Refining a minibinder against an Escherichia coli dihydrodipicolinate synthase family protein

The target is a dihydrodipicolinate synthase family protein from Escherichia coli, possibly a single domain of it, and the binder is an 84-residue miniprotein.

Target sequence: MYNFPARTGCDVDAHLVRMLAESCPRFIGIKDTVDCASHTRAIVNAVTPLRKDFAVFAGFDEYFVPNLMNGGAGVLSGLNNVVPELFAQIMRAYRAGDLNEVAGLHKEIGRLSGIYAIGDDFVSTIKTAISRKYGYMTPVSRNHNGQLTADQADCLDKLFGL

Starting binder: MPLSEELKEIVREEAADVPPDYEAEFDEDSGMIKLEAKDGDDFITFNVFAFNQPSPDGFRALIRFQFVLSLGVDEMEFFLDEDH

In silico complex, binder last:
């Protein structure tokens, strides 16, 4: 049995990650939720010389390509749940060495980051975007998260071409 | 890029182990996973091809972690509320 001990909401530095990766073979990856690309890069640089199998994920969509270029594993983010096909396309283009396609798709992540300016609640907005993309009439959160207004929903539809 | 049969079986196993209020569908050709609430009002999607694939054990942990994050969207909000 195998553990993934890193957890969201707890920030750890590169020295701690390196020490845990050295002493715990079952520690095989982390999601770094800091909005600082150099923070994630420091973790990658500290661990990859020791552990080629260690996965470092960024928590912010726009760090997907930079994190791959630094030797990270990708991103675990809200947009990766709304448009997972975009991130799969970037990975395919990246592995093929098609830098122009990667750059174009990376710009699309930037444009779609406008979703974070829609609605008052990140979680509800992400769930609404997924539901509308797949044709559900009204997303209803069981935890009573904020719902989008009609204007906010129209903005979201326009952003994703729905 | 197609997954090996070993990696596909990992995805199938983790999708079968989602909480009982949800079910998961895995489209092997596209790499798409869809988690849907059985009452039909909520679902989350992700694509397994969007990740660098570490070892098979690393891949299992990644898929499991992605399911936890996807299903824990409300739990993450609850967790944040406890911190404030």
């Amino acid at each position: 049995m195998y553990n993934f001990p890193a957890r969201t909401g707890c920030d750890v530095d590169a020295h701690l990650v390196r020490m845990l990766a050295e002493s715990c073979p079952r520690f095989i990856g982390i999601k770094d939720t800091v909005d600082c690309a150099s923070h994630t890069r420091a973790i990658v640089n500290a661990v990859t010389p020791l552990r080629k199998d260690f996965a470092v994920f960024a928590g912010f969509d726009e760090y997907f390509v930079p994190n791959l270029m630094n030797g990270g594993a990708g991103v675990l983010s809200g947009l990766n749940n709304v448009v997972p096909e975009l991130f799969a396309q970037i990975m395919r283009a990246y592995r093929a060495g098609d830098l122009n396609e990667v750059a174009g798709l990376h710009k699309e992540i930037g444009r779609l980051s406008g979703i974070y300016a829609i609605g008052d609640d990140f979680v509800s907005t992400i769930k609404t975007a997924i539901s509308r993309k797949y044709g559900y009439m009204t997303p209803v959160s069981r935890n009573h998260n904020g719902q989008l207004t009609a204007d906010q929903a129209d903005c979201l539809d326009k952003l994703f071409g729905l | 890029m197609p997954l090996s049969e070993e990696l596909k079986e990992i995805v199938r196993e983790e999708a079968a182990d989602v909480p009982p209020d949800y079910e998961a569908e895995f489209d092997e050709d596209s790499g798409m996973i869809k988690l849907e609430a059985k009452d039909g009002d909520d679902f989350i999607t992700f694509n397994v091809f969007a990740f660098n694939q570490p070892s098979p054990d690393g891949f299992r942990a990644l898929i499991r972690f992605q399911f936890v994050l996807s299903l824990g969207v409300d739990e993450m909000e609850f967790f944040l509320d406890e911190d404030h």

The site spans strand, helix and loop. The binder's third strand starts out against target Asn81, Pro84, Ile130, Tyr134 and Tyr136, while the following loop and second helix reach target Lys31, Phe57 and Leu76. Nothing here is measured: every structure and outcome is computed. Each variant is built on, and compared with, the best design so far, called the incumbent.

Variant 1. F65M is predicted to be neutral, so the starting design remains the incumbent. Phe65, in the binder's second helix, packs against target Lys31 and Leu76, whereas methionine only grazes target Asn3. The pose shifts, and binder Met76 picks up target Val12 and Asp32, which may offset the lost ring contacts.

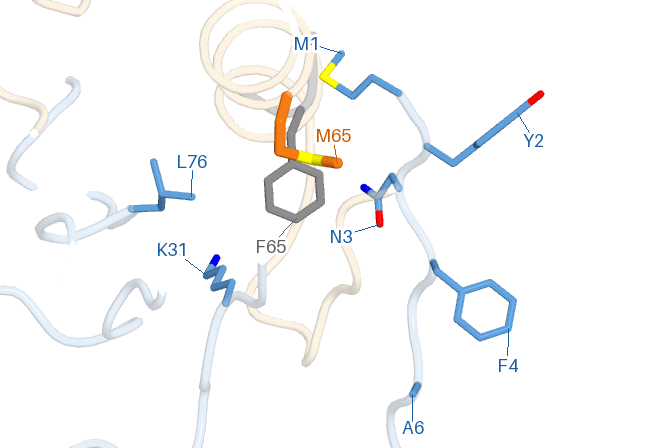
F65M near target Asn3, Lys31 and Leu76, with the old side chain gray, the new one orange and target residues blue. Each close-up shows one of several predicted models, with close polar atoms joined by dashes; a bond that most other predictions lack is treated as absent in the text.

Variant 2. T45P/F49E/L69Q improves predicted binding and becomes the incumbent. In the third strand, Thr45 hydrogen-bonds to the backbone of target Asn81 and packs on Tyr134; proline bonds to Asn81 through its own backbone and packs on both Tyr134 and Ile130. In the next loop, Phe49 hardly reaches target Ala88 and Met91, while glutamate forms a salt bridge with Arg92. Helix position 69 skims target Lys31 and Leu76 as either leucine or glutamine. Elsewhere, binder Glu77 gains a backbone bond to target Lys31, and binder Phe78 settles against Val12 and Ile30. Added packing and charge pairing are plausible contributors, but no single change can be credited.

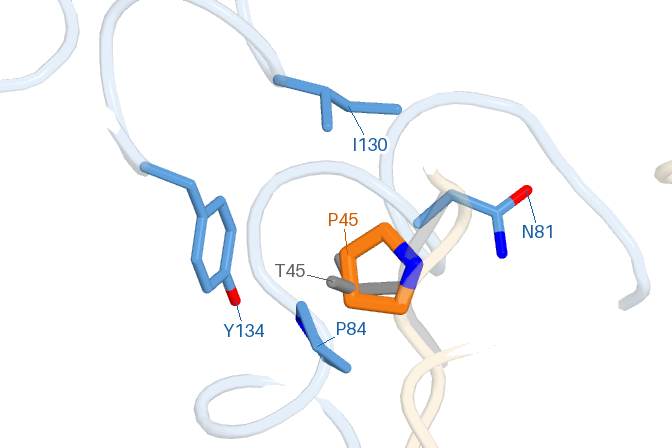
T45P beside target Asn81, Pro84, Ile130 and Tyr134.

Variant 3. P54A brings a large predicted loss and is dropped. The binder's loop proline rests on target Asp53, but alanine finds no lasting partner. Binder Ala50, Phe51 and Phe78 also lose their packing on target Ala88, Phe57 and Val12, respectively. Proline restricts the backbone, so it may hold this loop in a shape that positions other residues.

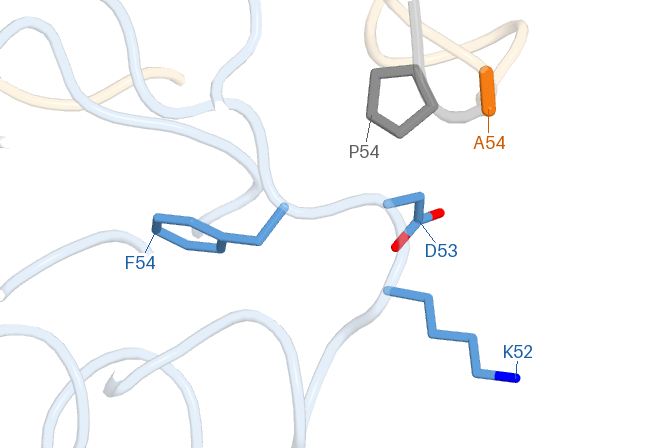
P54A near target Lys52, Asp53 and Phe54.

Variant 4. With M76Y, predicted binding is essentially unchanged, and methionine stays. In its binder loop, Met76 lies against target Val12, Ile30 and Asp32. Tyrosine trades Ile30 for Val34 and His39, and hydrogen-bonds to Asp11, His39 and the Val12 backbone. Polar groups must shed water to make such bonds, which may be why a busier interface earns nothing.

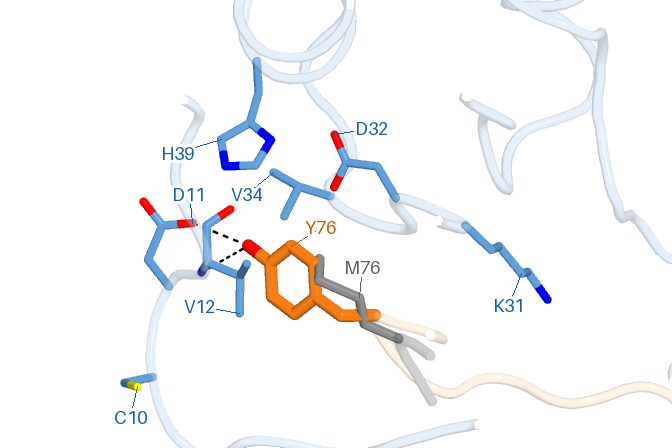
M76Y among target Asp11, Val12, Asp32, Val34 and His39.

Variant 5. A50Y is predicted to be deleterious and is not kept. Binder Ala50, a loop residue, sits against target Phe87 and Ala88. Tyrosine retains Phe87 but exchanges Ala88 for Asn80, suggesting that the ring cannot nestle where a methyl group does.

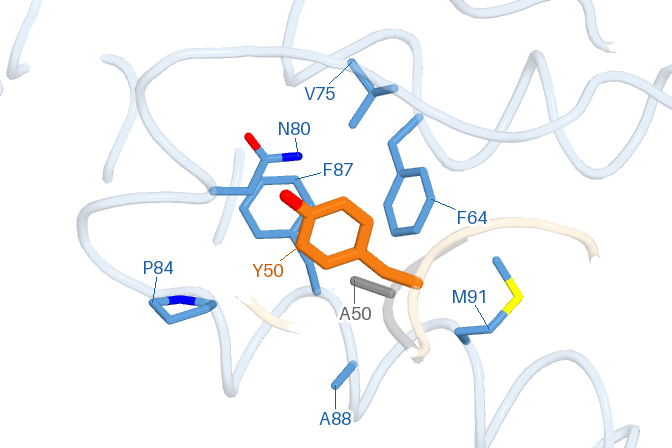
A50Y with target Asn80, Phe87 and Ala88.

Variant 6. S30G makes no appreciable predicted difference, leaving the incumbent in place. Neither serine nor glycine at this binder loop position has a persistent target contact, so there is little at the interface to gain or lose.

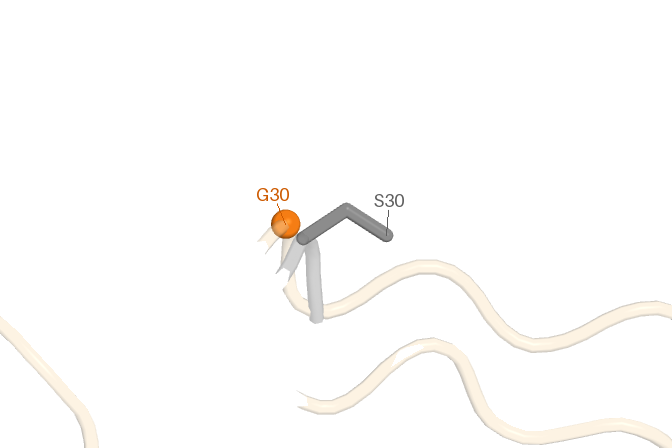
S30G, with no target residue close enough to draw.

Variant 7. For N47T the prediction is neutral, and asparagine is retained. Both small polar side chains pack on target Pro84 and Ala88 from the binder's third strand. The pose moves: binder Asp42 and Phe43 gain contacts with target Tyr136, and binder Ile44 with Asn81. Meanwhile, binder Phe43, Ala50 and Asn52 lose target Ile130, Ala88 and Met91, respectively. These exchanges appear to cancel.

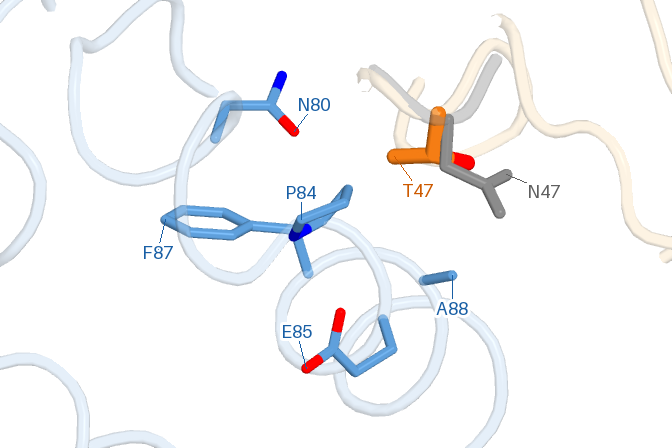
N47T beside target Pro84 and Ala88.

Variant 8. D41R sharply reduces predicted binding and is discarded. Binder Asp41 lies in a loop, just brushing target Pro139. With arginine, the complex cannot be placed reliably, so no new contacts can be read. Target Arg142 is nearby, making repulsion between positive charges a possible cause.

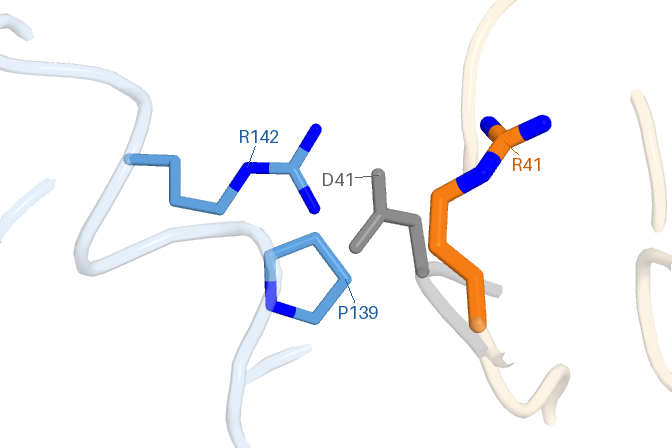
D41R near target Pro139 and Arg142, with the variant laid onto the earlier design's pose.

Variant 9. D41E leaves predicted binding about where it was, and aspartate stays. Glutamate makes the same glancing contact with target Pro139. Since a longer acid is tolerated and arginine is not, charge probably matters here, although arginine's greater bulk could also play a part.

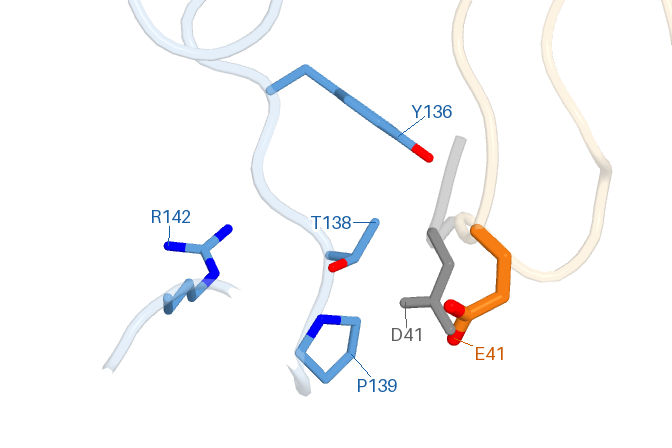
D41E near target Tyr136, Pro139 and Arg142.

Variant 10. G58M yields a predicted gain and is carried forward. Gly58, in the binder's second helix, scarcely meets target Ile28, whereas methionine packs on Asp53 and Phe54. Binder Asn52 gains target Leu68 and binder Ser55 hydrogen-bonds to Asp53, although binder Ala50 and Phe51 release target Ala88 and Leu76. Methionine likely fills vacant space, and it also favors a helix more than glycine does.

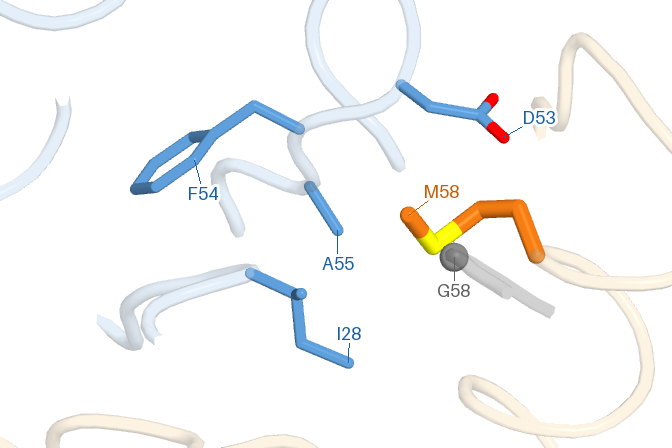
G58M beside target Ile28, Asp53 and Phe54.

Variant 11. F43R is predicted to be strongly deleterious and is set aside. From the third strand, binder Phe43 packs against target Ile130, Tyr134 and Tyr136. Arginine keeps only Tyr136, adding a backbone hydrogen bond to it. Farther away, binder Ser55 and Met58 lose the contacts they just acquired; Met58 moves to target Phe57, and binder Ala50 and Phe51 regain theirs. A charged side chain seems a poor substitute for a ring in this hydrophobic cluster.

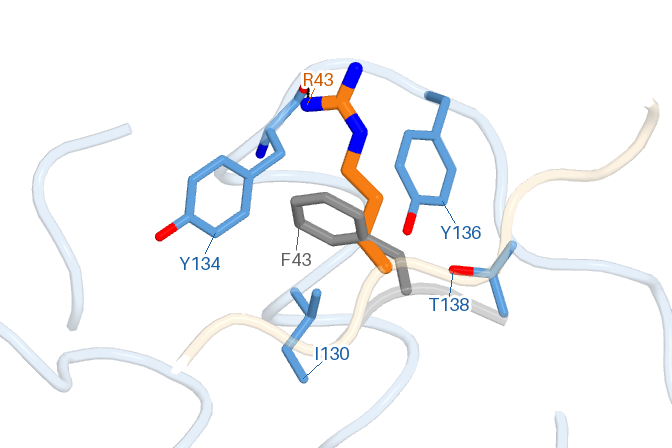
F43R against target Ile130, Tyr134 and Tyr136.

Variant 12. Predicted binding is reduced by G40Q, so glycine remains. Binder Gly40 lightly touches target Met137, Thr138 and Pro139, while glutamine only grazes Arg142. Binder Lys34 and Glu36 lose their packing on target Tyr134 and Tyr136, and binder Ser55 loses its bond to Asp53. The loop may need backbone angles that glycine adopts most easily.

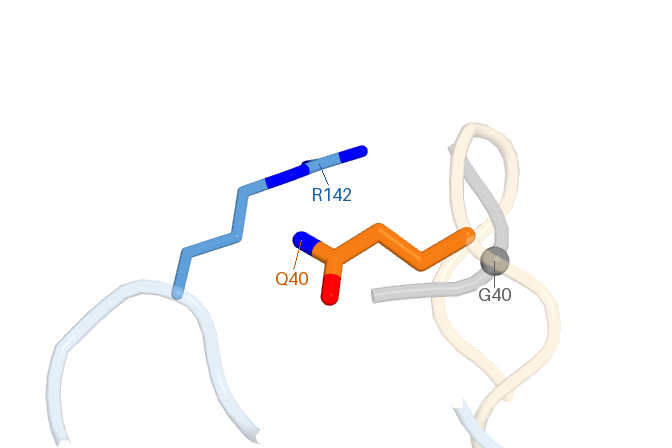
G40Q near target Arg142.

Variant 13. F43L/E49Q/D74N gives a large predicted loss, and none of it is kept. In the incumbent, binder Phe43 occupies the target's Ile130, Tyr134 and Tyr136 cluster, Glu49 pairs with target Arg92, and loop residue Asp74 brushes target Thr33. The variant has no dependable modelled pose. It removes an aromatic ring and neutralizes both acids at once, so the damage cannot be assigned to any one change.

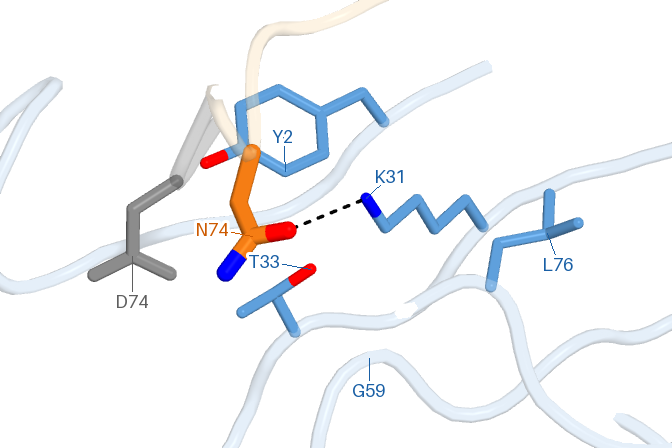
D74N near target Lys31, Thr33 and Leu76.

Variant 14. L62A is predicted to be beneficial and takes over as the incumbent. Leucine and alanine both pack on target Phe57 from the binder's second helix. Around them, binder Asp57 gains target Asp53, binder Met58 forms a backbone bond with Lys52, and binder Phe65 reaches Gly29. Binder Phe51 loses a backbone bond to target Arg95, and binder Pro54 and Ser55 let go of Asp53. The smaller side chain may allow the helix to seat more closely.

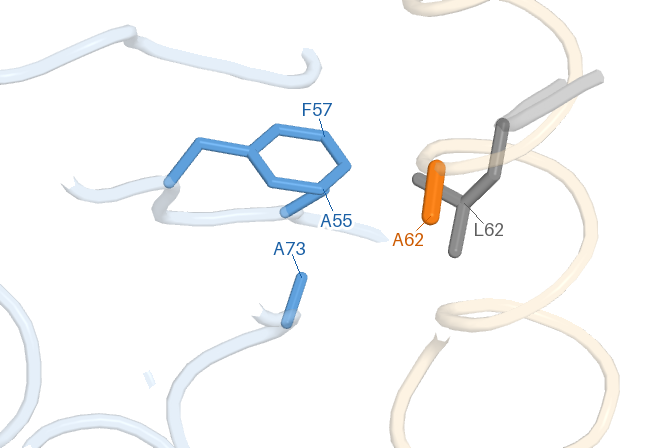
L62A beside target Ala55, Phe57 and Ala73.

Variant 15. I44F lowers predicted binding and is rejected. Binder Ile44, in the third strand, makes only faint contact with target Asn81, while phenylalanine packs on Lys127. Binder Asp42 gains a salt bridge to Lys127 but loses its backbone bond to Tyr136, and binder Glu82 loses its salt bridge with target Arg26. The bulkier ring may nudge the binder out of its better arrangement.

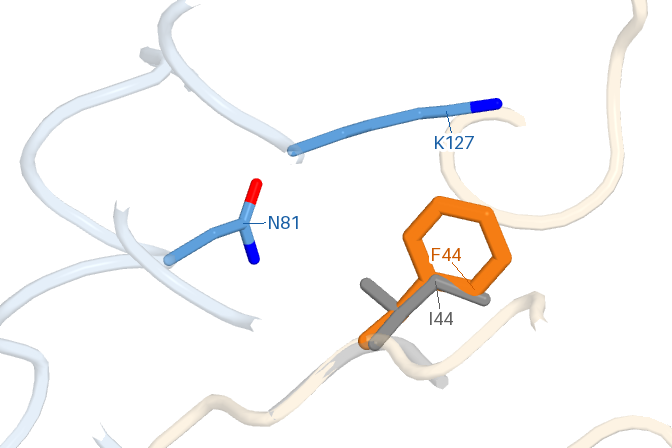
I44F near target Asn81 and Lys127.

The best design is variant 14, which carries T45P/F49E/G58M/L62A/L69Q. Its predicted binding is greatly improved over the start, and its interface is modelled with confidence.

Final binder: MPLSEELKEIVREEAADVPPDYEAEFDEDSGMIKLEAKDGDDFIPFNVEAFNQPSPDMFRAAIRFQFVQSLGVDEMEFFLDEDH

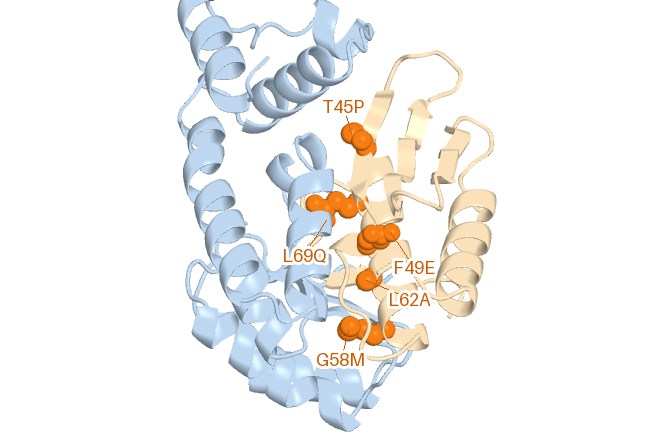
The final complex, with the target pale blue, the binder pale orange and side chains that differ from the start as orange spheres.

The predictions favor a binder that covers the target's hydrophobic patches with well-sized side chains. Binder Phe43 and Pro45 cover target Ile130 and Tyr134, with Phe43 also reaching Tyr136. Small Ala50 suits target Phe87, and binder Phe51, Ala62 and Phe65 gather around target Phe57, although methionine is tolerated at 65. The second helix does better with methionine than glycine at 58, and with alanine than leucine at 62. In the final model, binder residues 77 to 81 add backbone bonds along target Arg26 to Lys31, while binder Glu49 and Glu82 pair with target Arg92 and Arg26; of these contacts, none is tested in isolation.

The predictions also favor keeping binder Gly40, Pro54 and an acid at 41, while tolerating the substitutions tried at 30, 47 and 76. They disfavor arginine at 41 or 43 and large aromatic rings at 44 or 50.